# Editing an antibody Fv against ribosomal protein bS20

The target, small ribosomal subunit protein bS20 from Desulfurobacteriaceae: MPNTKSAKKRLRQNIKRRERNRYYVRRMKTEAKKVLQAVEEKNLELAKEQLRTAMKWIERAAARGAIHKNEAARRQSRISKAVAQLEKELAGENQ

The starting Fv: VH: QVQLQQSGPEDVKPGASVKISCKASGYDFTKTYGFMNWVKQSPGKGLEWLAHINNSGYTAYNPSLKSRATLTVDKSSSTVYLELRSLTSEDSSVYYCARNSEETRALAMEYWGQGTTVTVSS VL: DIVMTQTPSSLPVSLGDQASISCRSSQSLRSLFFRYRLEWYLQKPGQSPKLLIYKASNRFSGVPDRFSGSGSGTDFTLKISRVEAEDLGIYYCFQSLKSPYTFGAGTKLELK

Structure prediction before any mutation:
């Protein structure tokens, strides 16, 4: 409940910051989803390409303070493991 | 417009090998992700998925093949090959190649070749 | 291996009838992003198989709207609202979730 000029300014800044953070979180989730979709399609080349993009957006979200560093590490680990598991599966099937 | 053209019929003796081909046209084989699949149909029996390969050479094989099969790809001719070794009368079948594409975003086999009949007889 | 059980093995119909074909999988065909990894194929006499339905319920391009797929988990159904002569042949369900990918044994749709 803002009741001074200083309090009103902080409210507007908090709204703007939340909207920016929401953008970075949404974008990182979108790019991470593309990694998992490529893995499910067994498209290793696309999965590796999308992994690089998703890693970048997760790091950007963490750098902006939109997510905590520990959350970024967990999210990066999940998508990395998915791609690594696909690569191992395909290498074992290429006999 | 995508077409899969298979090699012609094969008559072989038990213990021999056969190599059948599937040539793709109507799309850029080097730029399109997906798998070329091989499907077997024995007389009076249904369909059996055998194996698949992508244009990077990654493969998966049905264990029922007992390591008797090899898939290879020739990117320059847009052709996939299925080699079957140590043939028996149980290998007498029609062999189809079939490819998925990006329309379904699935491993669904959207395009099918005309089939290659392999007959193994003494 | 995922076992696919189709019923019935033979389905005699008159033209214009509704037809219903069942496919049951030995384990769930649910994927994270593609609802269900189940396909339906039709093989007409003397022809290669043709894709009808993918992801359990999506009609492939050019497939008439009298064909519909439904189901979830392990139980799936293909329905034909009004059978036409060109619909006769053998229908196969197929799971594309886990290698080795597997077909059902087929259902022959034939005239009474």
């Amino acid at each position: 409940m803002p009741n001074t000029k200083s309090a009103k300014k902080r409210l507007r800044q908090n709204i703007k910051r939340r909207e920016r953070n929401r953008y970075y979180v949404r974008r990182m989730k979108t790019e991470a989803k593309k990694v998992l979709q490529a893995v499910e399609e067994k498209n290793l080349e696309l999965a590796k390409e999308q992994l690089r993009t998703a890693m970048k957006w997760i790091e950007r979200a963490a750098a902006r303070g939109a997510i905590h560093k520990n959350e970024a590490a967990r999210r990066q680990s999940r998508i990395s493991k998915a791609v690594a598991q696909l690569e191992k599966e395909l290498a074992g099937e290429n006999q | 417009q995508v077409q899969l053209q298979q090699s012609g019929p094969e008559d072989v003796k038990p213990g021999a090998s056969v190599k059948i081909s599937c040539k793709a046209s109507g799309y850029d084989f080097t730029k399109t992700y997906g798998f070329m699949n091989w499907v077997k149909q024995s007389p009076g029996k249904g369909l059996e998925w055998l194996a698949h390969i992508n244009n990077s050479g990654y493969t998966a094989y049905n264990p029922s093949l007992k390591s008797r099969a090899t898939l290879t790809v020739d990117k320059s001719s847009s052709t996939v090959y299925l080699e079957l070794r140590s043939l028996t009368s149980e290998d007498s079948s029609v062999y189809y190649c079939a490819r998925n594409s990006e329309e379904t975003r699935a491993l669904a086999m959207e395009y099918w070749g005309q089939g290659t009949t392999v007959t193994v007889s003494s | 291996d995922i076992v696919m059980t189709q019923t019935p093995s033979s389905l005699p119909v008159s033209l214009g009838d509704q037809a219903s074909i069942s496919c049951r999988s030995s384990q769930s065909l649910r994927s994270l992003f593609f609802r269900y990894r189940l396909e339906w194929y039709l093989q007409k006499p003397g022809q290669s198989p043709k894709l009808l339905i993918y992801k359990a319920s999506n009609r492939f391009s050019g497939v008439p709207d009298r064909f519909s797929g439904s189901g979830s988990g392990t139980d799936f159904t293909l329905k034909i609202s009004r059978v036409e002569a060109e619909d006769l042949g053998i229908y196969y369900c197929f799971q594309s979730l886990k290698s080795p990918y597997t077909f059902g044994a087929g259902t022959k749709l034939e005239l009474k």

The site centered on a helix carrying K33, L36, Q37, E40 and E41, the following K42–N43 loop, and L44 and E45 just beyond it. L90 and E93, near the C terminus, completed this mixed acidic and hydrophobic surface. CDR-L1 lay along the first helix, CDR-H3 reached E41, CDR-H1 covered the loop, and CDR-H2 spanned L44, E45, L90 and E93.

All structures and binding effects described here were computed, and none was measured. Binder residues carry VH or VL, while unprefixed residues belong to the target. Numbering is sequential along each chain. Each variant was made from, and compared with, the best design up to that point, called the baseline.

## VH Y33->H + VL Y101->H

Predicted affinity was essentially unchanged. VH H33 kept the tyrosine's packing on N43 and added a hydrogen bond to the E41 backbone, while VL H101 lost a glancing contact with K42. The edits may have been individually minor or may have offset each other. The starting design remained the baseline.

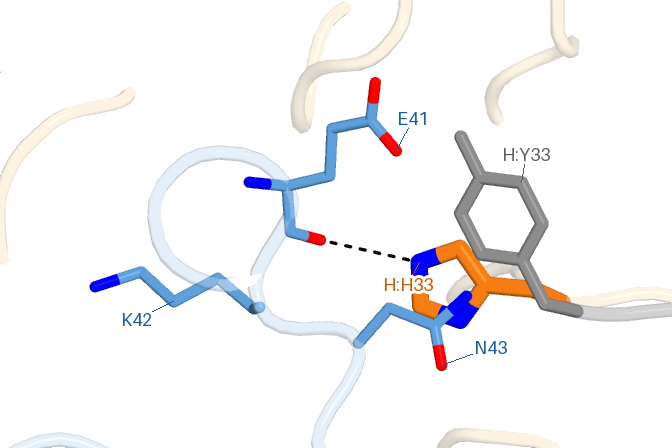
VH Y33->H beside E41, K42 and N43, with the old side chain gray, the new one orange and target residues blue. Throughout, dashed lines are the polar contacts of just the one model drawn; the description keeps to bonds found in a majority of the models.

## VH Y33->I + VL F34->L

Predicted affinity fell. VH Y33 had rested on N43, and VL F34 on E40 and E41. Flat rings may cover these polar side chains better than branched aliphatic groups do, but the variant had no reliable pose in which to check that.

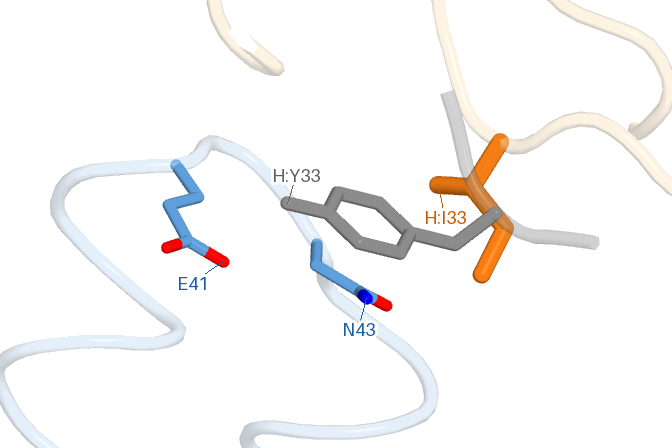
VH Y33->I with target E41 and N43.

## VH Y33->N + VH Y58->F + VH A60->V + VL R37->N

This variant ranked lower, and its placement was uncertain. It gave up the VL R37 salt bridge to E40 and the ring against N43, and altered the CDR-H2 residues lying on L44, L90 and E93. No single edit could be blamed.

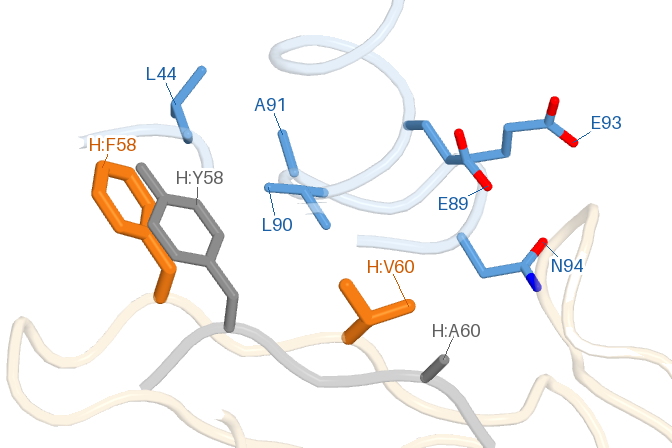
VH Y58->F + VH A60->V amid target L44, E89, L90 and E93.

## VL F33->H + VL Y101->P

Predicted affinity decreased. VL F33 had packed against K33, L36 and Q37, where a more polar ring plausibly suits the leucine less well. Proline could also have distorted CDR-L3, beside K42. The model did not settle on a binding mode.

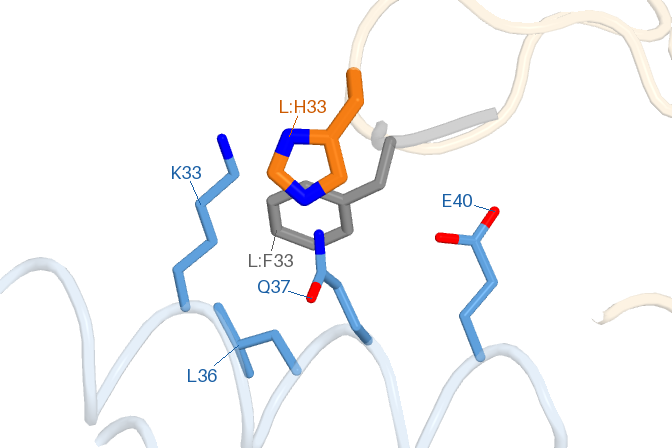
VL F33->H superposed on the baseline pose, near K33, L36, Q37 and E40.

## VH F35->Q + VH Y58->W + VL L32->N + VL F33->Q

The combination ranked lower. Amides replaced the hydrophobic side chains of VH F35, against K42, of VL F33, against L36, and of VL L32, at the fringe of E40. A bulkier ring also went in beside L44 and L90. Lost nonpolar packing is a reasonable guess, though no dependable pose emerged.

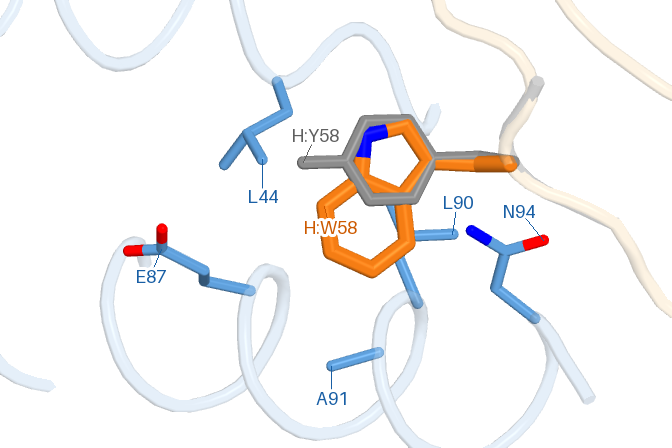
VH Y58->W superposed on the baseline pose, near L44, L90 and A91.

## VH Y33->H + VL F33->L

Predicted affinity rose sharply, and this variant became the baseline. VH H33 again packed on N43 and hydrogen-bonded to the E41 backbone. VL L33 left K33, kept L36 and Q37, and reached E40 through both packing and a backbone hydrogen bond. VH R105 also picked up packing and a backbone hydrogen bond with Q37.

The smaller hydrophobe may have let both loops settle against the helix. The histidine's earlier neutral showing points toward the leucine, but neither edit was tested alone.

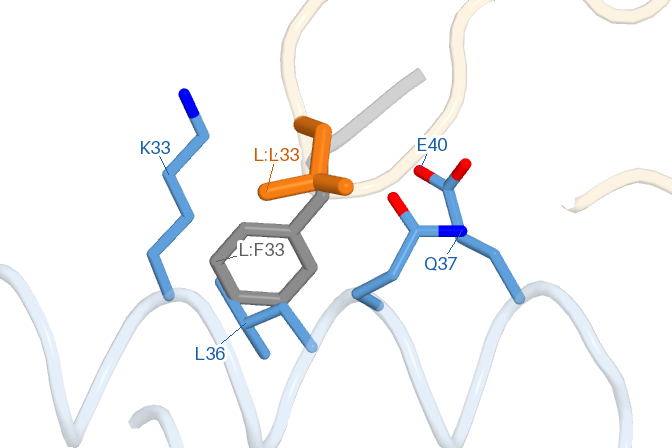
VL F33->L with K33, L36, Q37 and E40, the preceding binder superposed on the variant's pose.

## VH R105->N + VH L107->I + VL L33->E + VL Y101->W

Predicted affinity was much lower, and no convincing pose remained. Asparagine could not reproduce the VH R105 salt bridge to E41, and VL E33 brought a carboxylate to a position bordering L36 and E40. Both changes looked unfavorable, although the edits at VH L107 and VL Y101, beside K42, may also have contributed.

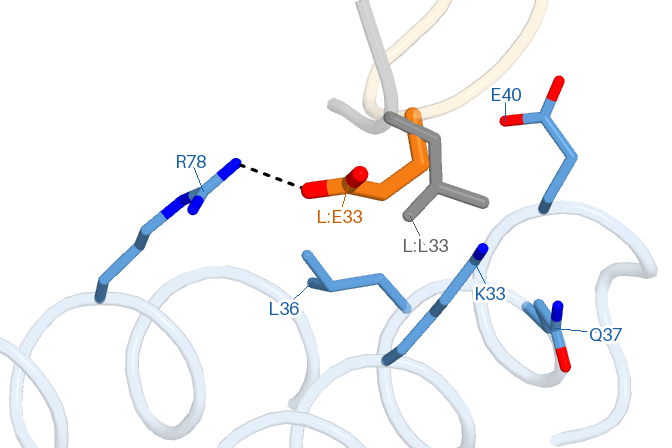
VL L33->E among target K33, L36, Q37, E40 and R78.

## VH Y58->M + VL S31->H

Predicted affinity fell steeply. VH Y58 had packed on L90, and the small VL S31 hydroxyl had hydrogen-bonded to E40. An imidazole may not fit the serine's place, but with the binding mode unresolved, its effect could not be separated from the methionine's.

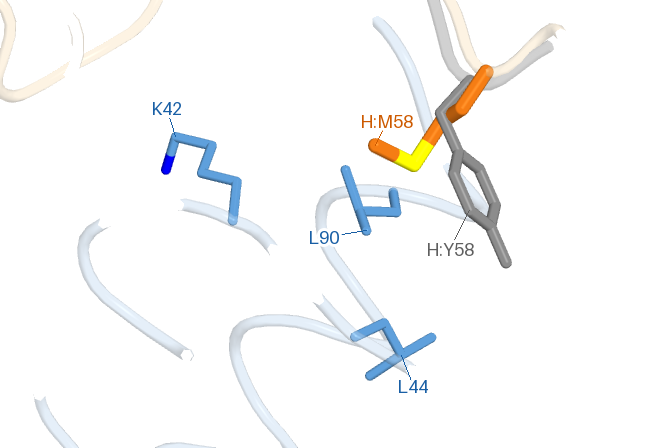
VH Y58->M superposed on the baseline pose, near K42, L44 and L90.

## VL S31->H + VL L32->W

This pair ranked lower, and the pose shifted. VL W32 traded the leucine's backbone hydrogen bond to R78 for packing on K81, A82 and Q85 and a hydrogen bond to Q85. VL F34 gained packing on L36, V39 and E40. However, the hydrogen bonds to E40 from VL S31 and VL L33 disappeared, as did that from VH R105 to Q37. The new surface apparently did not repay the loosened hold on the first helix.

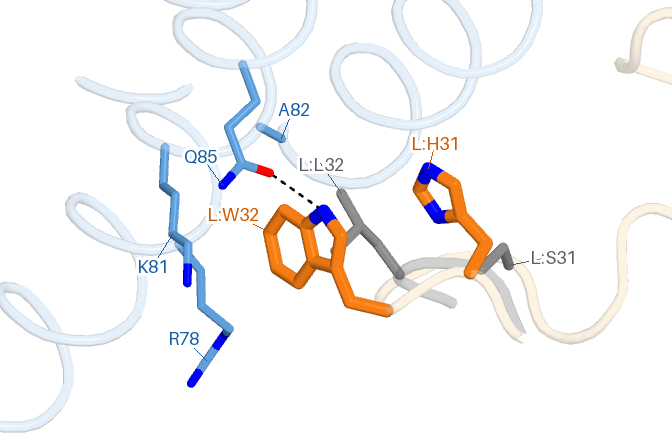
VL S31->H + VL L32->W near R78, K81, A82 and Q85, the baseline binder superposed on the variant's pose.

## VL L33->F + VL S99->D

Predicted affinity dropped by a wide margin. The restored phenylalanine returned to K33, L36 and Q37 and let go of E40, and VH R105 lost its hydrogen bond to Q37. This fitted a preference for leucine. Yet VL D99 was suspect too: where serine had made no lasting contact, it formed a salt bridge with K42 but lay close to the like charges of E89 and E93.

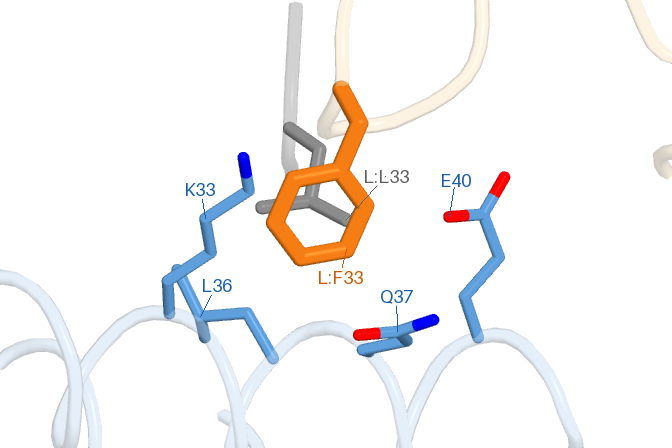
VL L33->F against target K33, L36, Q37 and E40.

## VH H33->P + VL R37->Q

Predicted affinity held about level, so the baseline stayed. Proline gave up the hydrogen bond to the E41 backbone and only grazed N43. VL Q37 kept the arginine's packing on E40 and added a hydrogen bond to it, while VL L33 lost its E40 contacts. Neither the histidine nor the arginine seemed indispensable, though gains and losses may have canceled.

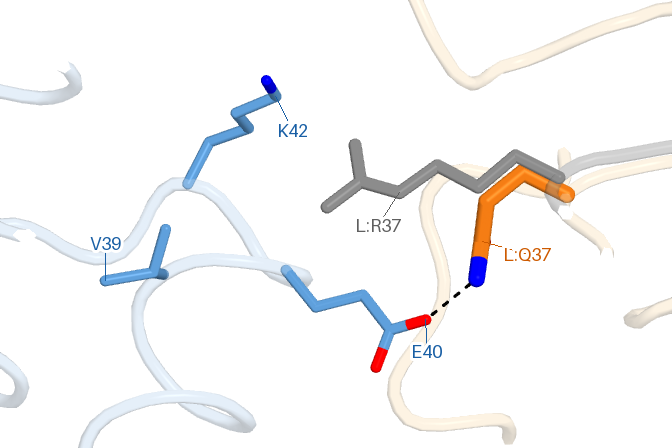
VL R37->Q beside target V39, E40 and K42.

## VL S31->M + VL S99->G

Predicted affinity decreased. Methionine packed on E40 in place of the serine's hydrogen bond, and VL position 99 stayed clear of the target. VL R35 gained a salt bridge to E40, but VL R37 lost its packing there and VH R105 released Q37. The serine hydroxyl may be hard to replace, although glycine could also have loosened CDR-L3.

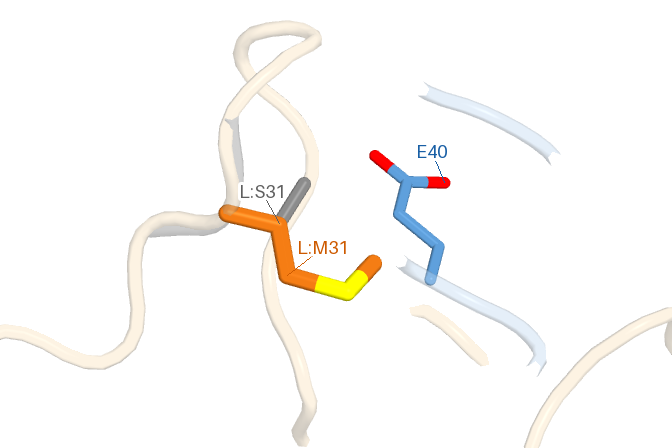
VL S31->M next to target E40.

## VH A106->R + VL L33->K

This variant ranked far lower and could not be placed reliably. VH A106 had only brushed E41, whereas VL L33 had packed on L36, Q37 and E40. Positive charges might seem suited to the glutamates, but lysine sacrificed a compact hydrophobe and arginine may have crowded CDR-H3.

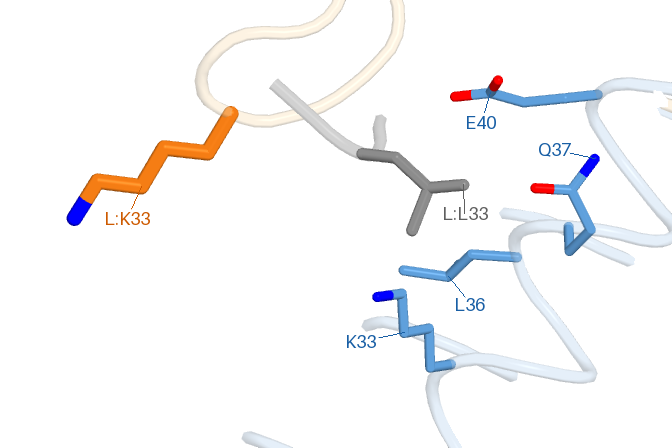
VL L33->K superposed on the baseline pose, near K33, L36, Q37 and E40.

## VH T59->H + VH R105->K

Predicted affinity was lower. Whereas threonine had scarcely reached E93, VH H59 packed on N94 and hydrogen-bonded with it, largely through backbone atoms. VH K105 packed on E41 but lacked the arginine's salt bridge and Q37 contacts, and VH H33 moved its hydrogen bond from E41 to N43. Contacts so near the target's terminus may be worth less than those lost on the first helix.

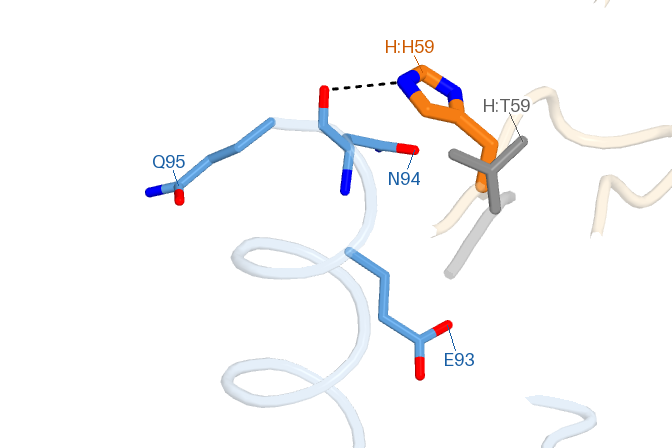
VH T59->H beside target E93, N94 and Q95.

## VH F35->S + VL S31->R + VL L32->F + VL L97->R

A large decrease in predicted affinity followed. Serine removed the VH F35 ring from K42, and larger side chains replaced VL S31, at E40, and VL L32, at R78. VL L97 had made no stable contact. A cavity in one place and crowding in another could account for the result, but the pose was too uncertain to tell.

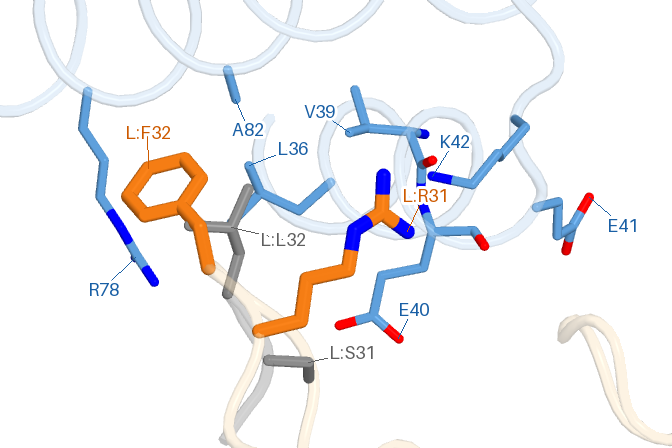
VL S31->R + VL L32->F superposed on the baseline pose, near L36, E40, R78 and A82.

## VH A60->E + VH R105->K + VL R35->N + VL R37->L

Predicted affinity increased, making this the new baseline. VL N35 hydrogen-bonded to E40, where the arginine had lacked a steady contact, and VL L37 preserved the packing on it. VL K55 now formed a salt bridge with E40, though VL L33 lost its backbone hydrogen bond. Removing the two arginines may have made room for that lysine.

VH E60 packed on L90, where alanine had merely skimmed E93, but it approached the like charge of E89. VH K105 kept the backbone hydrogen bond to Q37 without bridging to E41. VH Y58 gained packing on L44, and VL Y101 a hydrogen bond to K42. The credit belonged to the set as a whole.

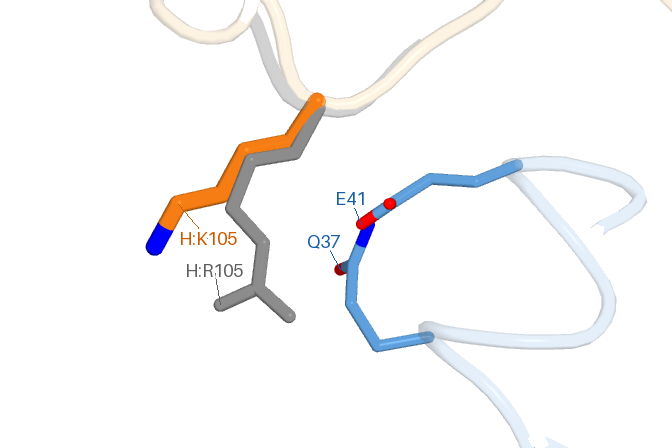
VH R105->K with target Q37 and E41.

## VH E60->Q + VL L37->E

Predicted affinity fell. VH Q60 replaced the apparent repulsion from E89 with a hydrogen bond, but its packing moved from L90 to E93. VL E37 meanwhile put a negative charge beside E40. The VH Y58 contact with L44 and the VL Y101 bond to K42 were also lost. Repulsion at E40, weaker hydrophobic packing, or both probably outweighed the relief at E89.

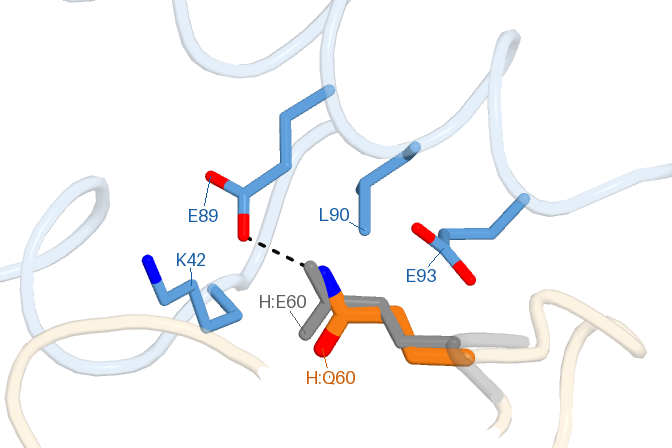
VH E60->Q among target K42, E89, L90 and E93.

## VH Y58->R + VH A106->S

This variant ranked higher, and both edits were kept. VH R58 packed on L44 and L90 as the tyrosine had, and turned a hydrogen bond to E45 into a salt bridge. Arginine seems suited to this spot, with methylenes for the leucines and a charged tip for the glutamate. VH S106 remained marginal at E41, so the arginine was the likelier cause, although it was not isolated.

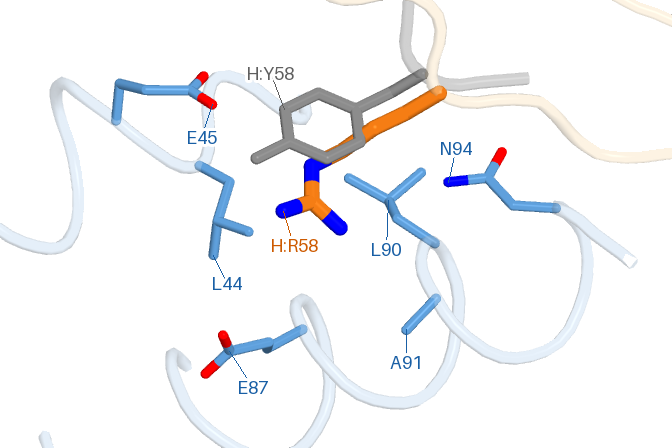
VH Y58->R with target L44, E45, L90 and A91.

## The resulting design and what bS20 favors

The best design overall: VH: QVQLQQSGPEDVKPGASVKISCKASGYDFTKTHGFMNWVKQSPGKGLEWLAHINNSGRTEYNPSLKSRATLTVDKSSSTVYLELRSLTSEDSSVYYCARNSEETKSLAMEYWGQGTTVTVSS VL: DIVMTQTPSSLPVSLGDQASISCRSSQSLRSLLFNYLLEWYLQKPGQSPKLLIYKASNRFSGVPDRFSGSGSGTDFTLKISRVEAEDLGIYYCFQSLKSPYTFGAGTKLELK

It carried VH Y33->H + VH Y58->R + VH A60->E + VH R105->K + VH A106->S + VL F33->L + VL R35->N + VL R37->L. Its predicted affinity was far higher than that of the start, and the modeled interface was moderately confident.

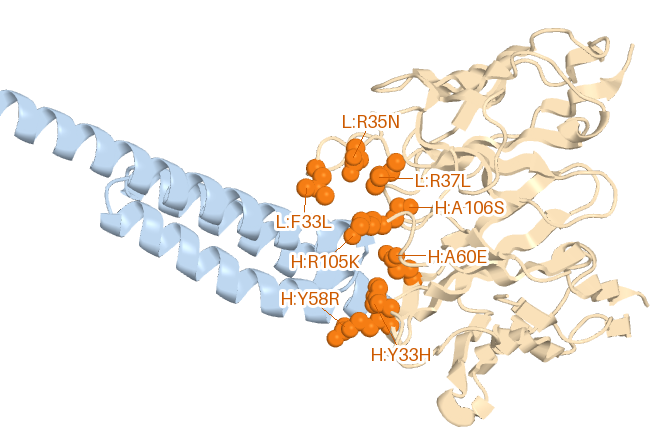
The whole final complex, with the target pale blue, the binder pale orange and side chains differing from the start as orange spheres.

The predictions favored a close fit of CDR-L1 to the first helix. That meant a compact hydrophobe at VL 33 against L36, Q37 and E40, with leucine at VL 32 packing on L36 while its backbone bonded to R78. E40 was best served by small hydrogen-bond donors at VL 31 and VL 35, nonpolar packing from VL 37, and a nearby lysine.

Around K42 and N43, the favored design packed VH F35, VH L107 and VL Y101 on the lysine. VH H33 lay on N43 and, in the final model, bonded to the K42 backbone, though it appeared replaceable. VH 105 held Q37 through its backbone, with a long basic side chain in each baseline. The L44, E45 and L90 patch favored a long cationic residue at VH 58, with VH E60 adding packing on L90.

The predictions argued against polar or charged residues at VL 33, bulk at VL 31 and VL 32, loss of the VH 35 ring, and carboxylates facing E40. They also gave no reason to trade the hold on the first helix for peripheral contacts at Q85 or N94. Because the edits always came in groups, these preferences remain inferences.